# Nanobody changes against a NifU N-terminal domain

A histidine at the end of a helix sits in the middle of this site, with hydrophobic patches on either side. The target is the NIF system FeS cluster assembly NifU N-terminal domain-containing protein from Fundidesulfovibrio, and the binder is a 121-residue nanobody. All structures and binding effects described here are predicted rather than measured.

Target sequence: MSTRVKDSFAQLIRPVDNFNAEGVHGCTTCKKAITLQLRIVDEKVEEAGGKAEGCFYSRQCLAALISMIKGMSIYDLYPMTNADLRPHLAVVKDDYDCDVFTIGALKLALRDYEKKMAA

Starting nanobody: QVQLVETGGGSVQAGDSLTLSCAASERADSSYVLGWYRQVPGKEREPVAALTLLLDVTNYADSVEGRFTISRDNAKNTMYLRMSSLKPEDTAVYYCAAIRAGFGGRTKTYWGQGTQVTVSS

Modelled complex:
């Protein structure tokens, strides 16, 4: 697998200072987990980041999500599915689960946010 | 509405190179994925190469990795597929596509008419 673009993923996939939502989905023991971190202010995503373990496509998928959700209302995030990410991975085989893990990380991040706001 | 027109198809021999062009009627923004697909009679259309405008990243099917290159000229609204080291297995109708990614699973795909590539041994 080659990339034609220098690693803009490193600019997108980085820790988020003072995040108030974090979700980790996938297999951490087999190093195939996606971590999403969000700083949510006034019910909007002010900053997004995280890390992606595994192959280049895992990083591509997380980078796509981060780019899509910055500035969005959290209420627009709840109905998102892996189908919203799939076009950005058009040539990647269907049995590659990075889109599923990435959306799972988002769902878990939103749950984490809800739990923290309820406390 | 995006209209796409492919050119550059033809008959070549194994080992040759060929470049396909896809002219678009309007400029695609970052919500689009641009791509090349191919179809052999009796089989489903399969992805060959994609350029994700959101990330400015290219991806290739395993069968063409290292031999094909997708590129774009933004000034001309034209996408290219440079195919080298062609094999008889690359024989197909090639389609360019512009895929507008939408939320809620509402993806809209625009297709060109297709151009035949035939590779003889």
């Amino acid at each position: 697998m080659s990339t034609r673009v220098k690693d803009s993923f490193a600019q997108l996939i980085r820790p988020v200072d003072n995040f108030n939502a974090e979700g980790v989905h996938g297999c951490t023991t087999c190093k195939k987990a996606i971590t999403l971190q969000l700083r949510i202010v006034d019910e909007k995503v002010e900053e997004a980041g995280g890390k992606a373990e595994g192959c280049f496509y895992s990083r591509q998928c997380l980078a796509a999500l981060i780019s899509m959700i910055k500035g969005m209302s959290i209420y627009d995030l709840y109905p998102m599915t892996n189908a919203d990410l799939r076009p950005h991975l058009a040539v990647v085989k269907d049995d590659y689960d990075c889109d599923v893990f990435t959306i799972g990380a988002l769902k878990l991040a939103l749950r984490d946010y809800e739990k923290k706001m309820a406390a | 509405q995006v209209q796409l027109v492919e050119t550059g198809g033809g008959s070549v021999q194994a080992g040759d190179s060929l470049t396909l062009s896809c002219a678009a009627s309007e400029r695609a923004d970052s919500s689009y994925v641009l791509g090349w697909y191919r179809q052999v009679p009796g089989k489903e259309r399969e992805p060959v190469a994609a350029l994700t405008l959101l990330l400015d990243v290219t991806n290739y099917a395993d069968s063409v990795e290292g031999r094909f290159t997708i590129s774009r000229d933004n000034a001309k609204n034209t996408m290219y597929l440079r195919m080298s080291s062609l094999k008889p297995e690359d024989t197909a109708v090639y389609y360019c596509a512009a895929i507008r990614a939408g939320f809620g699973g509402r993806t809209k795909t625009y297709w060109g008419q297709g151009t035949q590539v035939t590779v003889s041994s």

Numbering is sequential along each chain, not by an antibody scheme. Initially, the binder's CDR2 covers target F9, F56, helix residues between Q60 and M68, and that histidine, H88. CDR3 meets target P87, D84 and three methionines.

## L to V at position 54, D to Q at position 56

The model suggests that these changes greatly loosen binding relative to the starting design. In CDR2, L54 lies against target A64, S67, M68 and H88, while D56 only grazes target V5. The variant cannot be placed reliably. Valine may be too short here, but neither change is tested alone.

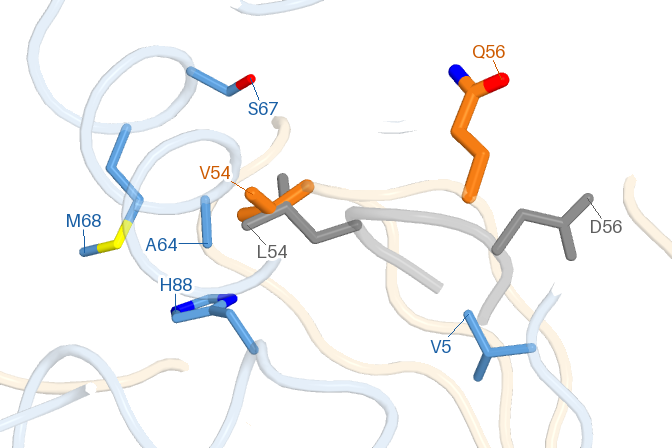
L to V at position 54 and D to Q at position 56 near target V5, S67 and H88, with old side chains gray, new ones orange and target residues blue. Here and below, any dashes link polar atoms that lie close in one sampled model; a bond that most other predictions lack is treated as absent in the text.

## L to I at position 55

Versus the starting design, this variant is predicted to bind better. Isoleucine keeps leucine's contacts with target Q60, A63 and A64 but leaves F9, and binder V33 loses target P87. Its earlier branch may suit the flat, alanine-rich helix face, though the contacts show no gain. This becomes the working design.

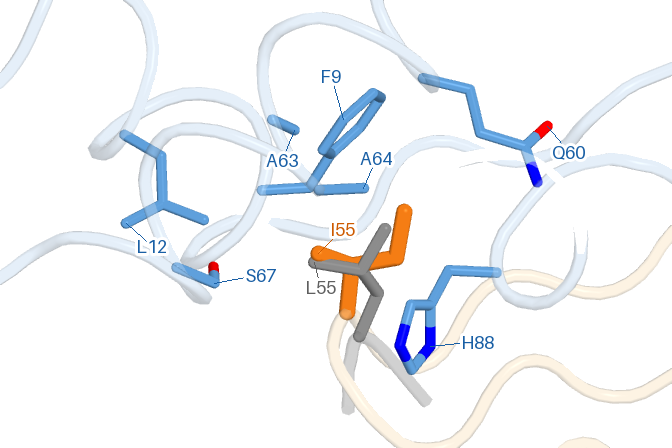
L to I at position 55 beside target F9, Q60, A63 and A64.

## T to S at position 107

With this CDR3 change, the binder is expected to bind about as well as before. Both residues merely brush target P87, so threonine's methyl group probably contributes little. T107 stays.

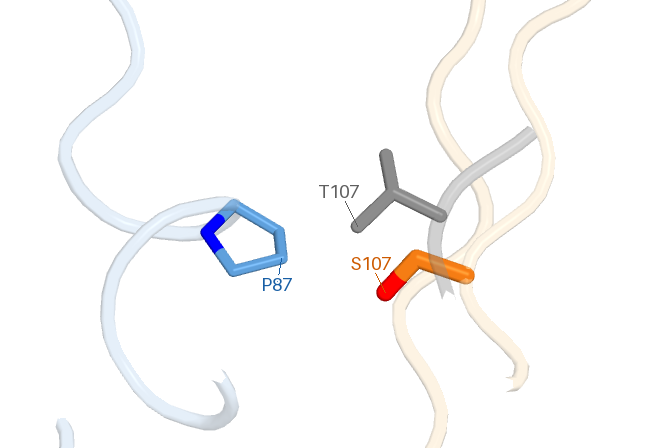
T to S at position 107 beside target P87.

## V to I at position 57, A to T at position 101

This variant's computed binding is much weaker than the working design's. Binder I57 adds target V5 and F56 to valine's contact with F9. In CDR3, T101 keeps alanine's packing against target P87 and H88 and adds a hydrogen bond to H88. These extra contacts do not explain the loss, and the pair is dropped.

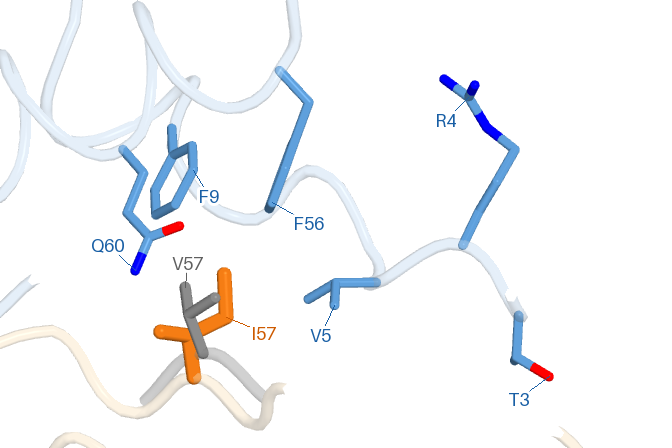
V to I at position 57 near target V5, F9 and F56.

## S to H at position 30, D to Y at position 56, A to S at position 101, T to L at position 107

Modeling suggests that this set sharply weakens binding. Of the four original residues, only A101 rests firmly on the target, at P87 and H88. S30 in CDR1 and T107 skim H88 and P87 respectively, and D56 has no lasting partner. No dependable complex emerges to assign blame, and nothing is kept.

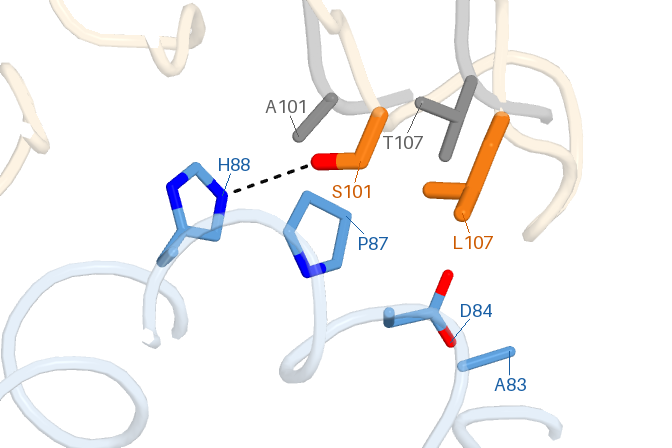
A to S at position 101 and T to L at position 107 near target P87 and H88.

## V to I at position 57

Versus the working design, this change alone is predicted to bind worse. Isoleucine touches target F56 as well as F9, but binder I55 loses target A64 and binder A101 loses target H88. The extra carbon may nudge the loops out of position. V57 stays.

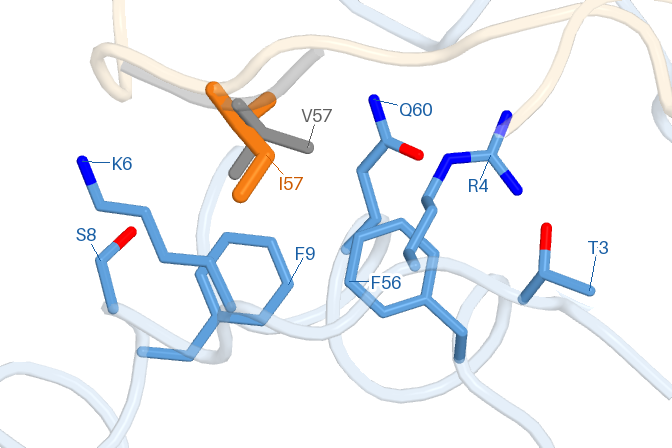
V to I at position 57 beside target F9 and F56.

## A to L at position 101, F to W at position 103

With these changes, the binder ends up with far poorer predicted binding. Binder F103 nestles among target M68, M72, M80 and D84, where flexible methionines suit an aromatic ring, and A101 meets P87 and H88. Enlarging both may overfill the space, though the variant's placement is too uncertain to tell. Both are discarded.

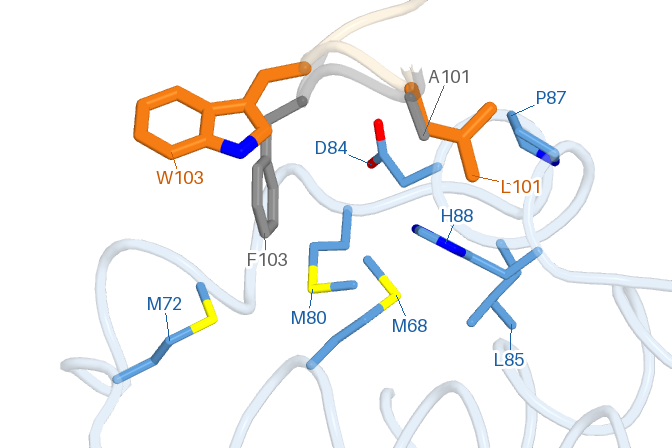
A to L at position 101 and F to W at position 103, overlaid on the earlier pose near target M68, M72, M80 and H88.

## G to L at position 105, T to K at position 107

Predicted binding here is much weaker than the working design's. The original residues lightly touch target D84 and P87, and neither replacement finds a steady partner. Binder A101 trades packing on target H88 for a backbone hydrogen bond, while hydrogen bonds from binder N59 to target Q60 and from the G104 backbone to target D84 disappear. CDR3 may need glycine's flexibility, but the lysine could also be responsible. Neither is kept.

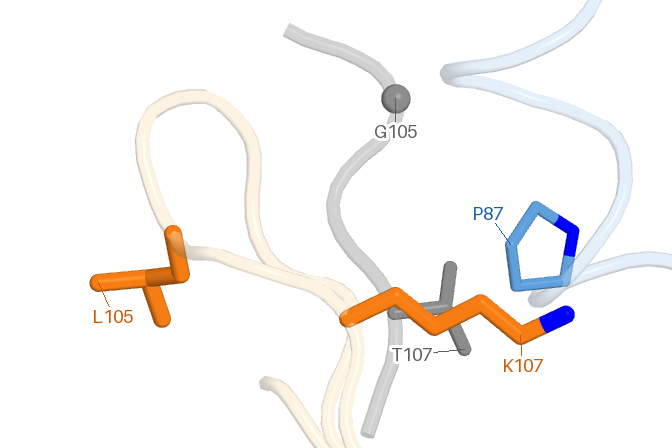
G to L at position 105 and T to K at position 107 near target P87, with the old binder overlaid on the new pose.

## T to I at position 52, T to G at position 58, N to A at position 59, I to L at position 99

The model suggests that this group loosens binding greatly, and it yields no trustworthy arrangement. Binder T52 hydrogen-bonds to the backbone of target H88, and N59 to Q60, while T58 and I99 make only glancing contacts. Isoleucine and alanine side chains cannot form those bonds, a plausible but unisolated cause. The working design stands.

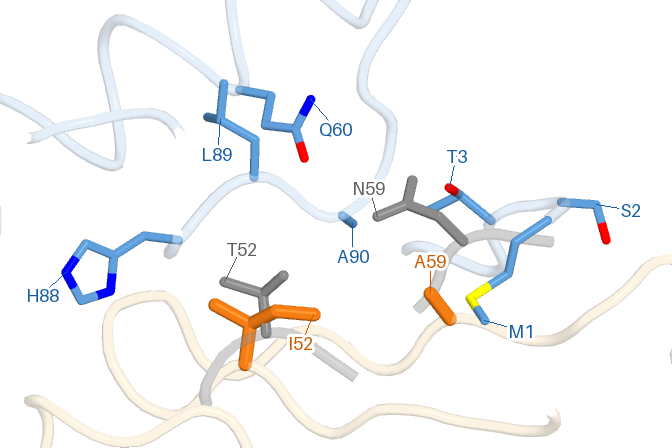
T to I at position 52 and N to A at position 59 near target Q60, H88 and A90.

## T to P at position 52, V to P at position 57, G to V at position 104, T to N at position 107

This variant is expected to bind far worse than the working design, and its position on the target is unresolved. It alters the binder residues meeting target H88, F9, D84 and, marginally, P87. Two prolines could distort CDR2, and valine could restrict the CDR3 backbone that bonds to D84. All four are dropped.

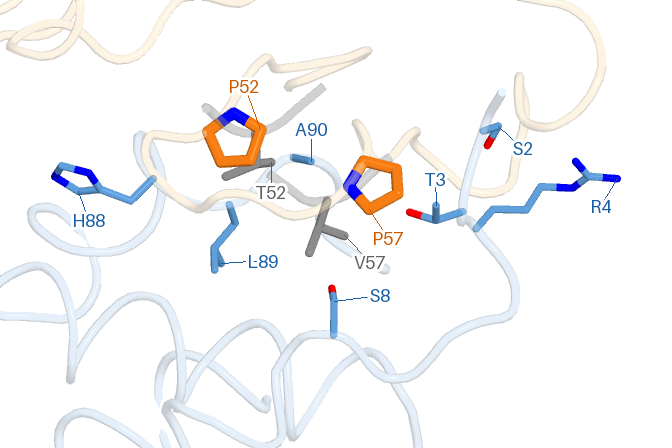
T to P at position 52 and V to P at position 57 near target R4, S8 and H88.

## V to L at position 57

With leucine here, the binder ends up binding worse in the prediction. It reaches target F56 and Q60 as well as F9, but binder N59 loses its hydrogen bond to Q60. As with isoleucine, added bulk seems to cost contacts elsewhere. V57 stays.

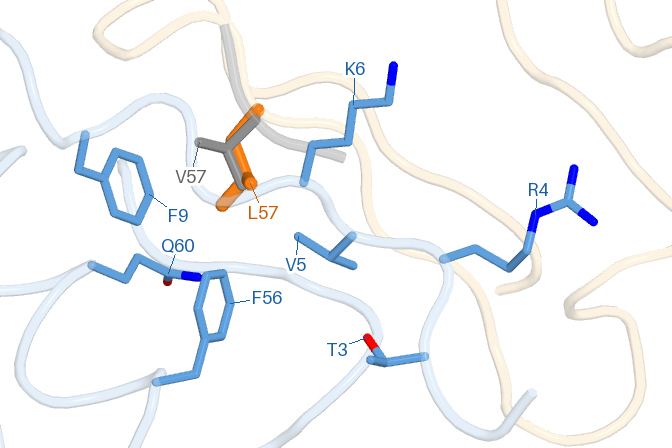
V to L at position 57 beside target F9, F56 and Q60.

## I to R at position 55

The arginine variant's computed binding is far weaker than the working design's, with no credible docked structure. Binder I55 lies on target Q60, A63 and A64, an uncharged patch that probably cannot accommodate a long, charged side chain. I55 stays.

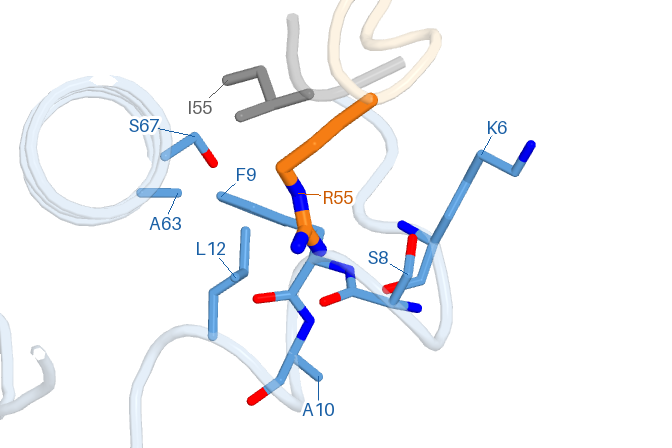
I to R at position 55, overlaid on the earlier pose near target F9, L12 and A63.

## A to F at position 28, T to N at position 52, V to I at position 57, A to T at position 101

The modeled complex suggests that this combination tightens binding. Binder N52 keeps threonine's hydrogen bond to the target H88 backbone and replaces its packing with a second bond to H88. I57 extends from target F9 to F56 and Q60, T101 touches H88 but leaves P87, and position 28 in CDR1 remains without steady contact. Binder I55 gains target L12, while L54 loses A64.

I57 and T101 fared badly as a pair, so N52 or F28 apparently changes their context. The extra hydrogen bond makes N52 the likelier, though unproven, explanation. All four enter the working design.

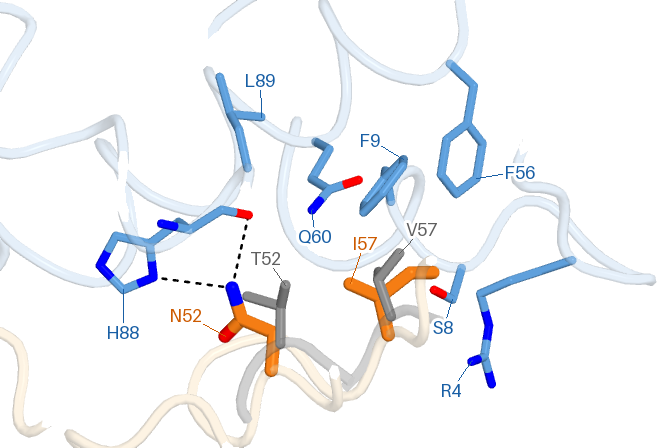
T to N at position 52 and V to I at position 57 near target F9, F56, Q60 and H88.

## L to Y at position 54, D to G at position 56, T to L at position 101, F to M at position 103

Versus the new working design, this variant is predicted to bind far worse. Binder L54 and T101 both touch target H88, F103 now meets M72 and D76, and D56 grazes R4. Larger residues might crowd H88, but no reliable complex is available to check. None is retained.

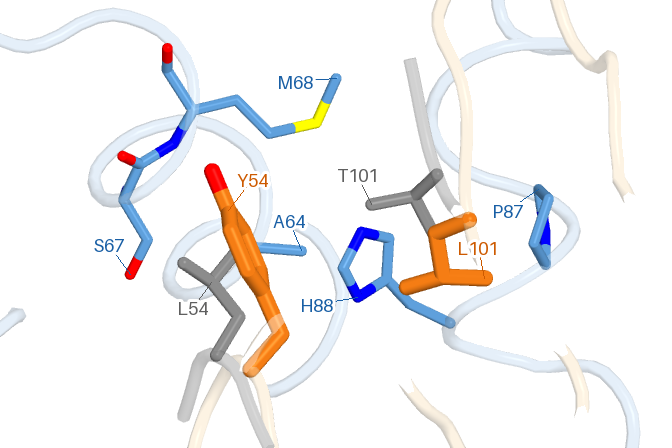
L to Y at position 54 and T to L at position 101 near target S67, P87 and H88.

## I to L at position 55, G to H at position 104

With this pair, expected binding is about the same as before. Binder L55 swaps target L12 for F9, and T101 regains P87. H104 preserves glycine's backbone bond to target D84, hydrogen-bonds to the D76 backbone and lies against D76, P79 and M80. Leucine, the less favored residue earlier, may offset a gain from histidine. The working design is unchanged.

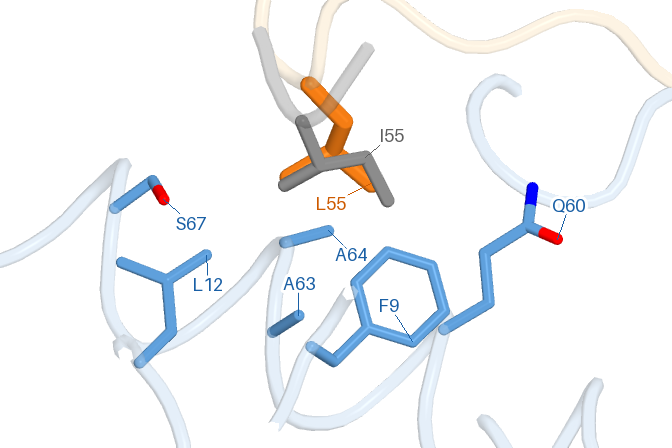
I to L at position 55 beside target F9, L12, A63 and A64.

## I to V at position 57, G to H at position 104

This variant's predicted binding is stronger than the working design's. Binder V57 keeps target F9 and F56 but releases Q60. H104 again bonds to target D84 and the D76 backbone, and covers D76 and P79. Both the smaller valine and histidine's added reach may help, and neither is isolated here. Both are kept.

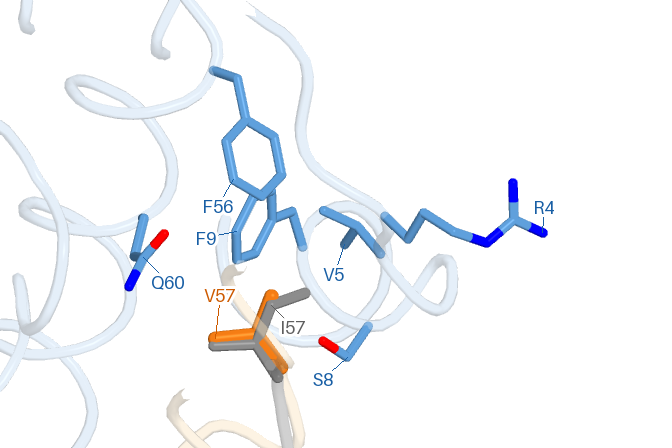
I to V at position 57 beside target F9, F56 and Q60.

## The resulting design

The last variant is the best overall, with a confidently modeled interface and far stronger predicted binding than the start. It differs by F28, N52, I55, T101 and H104.

Final nanobody: QVQLVETGGGSVQAGDSLTLSCAASERFDSSYVLGWYRQVPGKEREPVAALNLLIDVTNYADSVEGRFTISRDNAKNTMYLRMSSLKPEDTAVYYCAAIRTGFHGRTKTYWGQGTQVTVSS

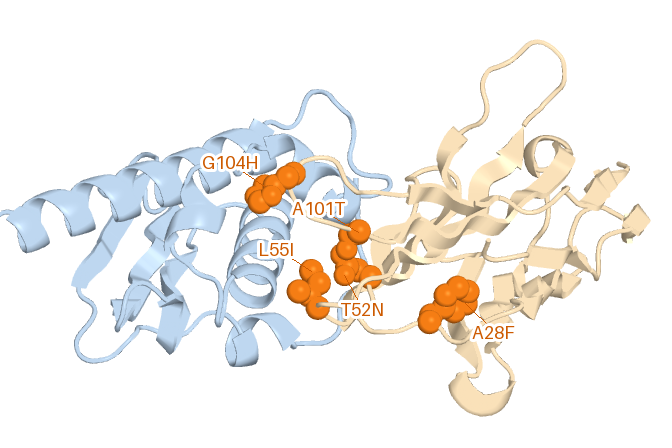
The final complex, with the target pale blue, the binder pale orange and side chains that differ from the start as orange spheres.

## What the target wants

The predictions favor compact hydrophobic residues in the binder's CDR2: isoleucine at 55 against target L12, Q60, A63 and A64, and valine at 57 against F9 and F56. They also favor a hydrogen-bonding side chain at 52 for target H88, with L54 and a small residue at 101 alongside, and N59 bonded to target Q60. In CDR3, the best design places F103 among the methionines, H104 against target D76 and P79, and the backbone of 104 and 105 on D84, though these preferences rest on combined changes.

The predictions disfavor arginine at 55 and extra bulk at 57. Less certainly, they argue against large residues at 101, prolines in CDR2, and replacing L54, F103 or G105. Added contacts alone do not signal stronger predicted binding, especially when existing ones are lost.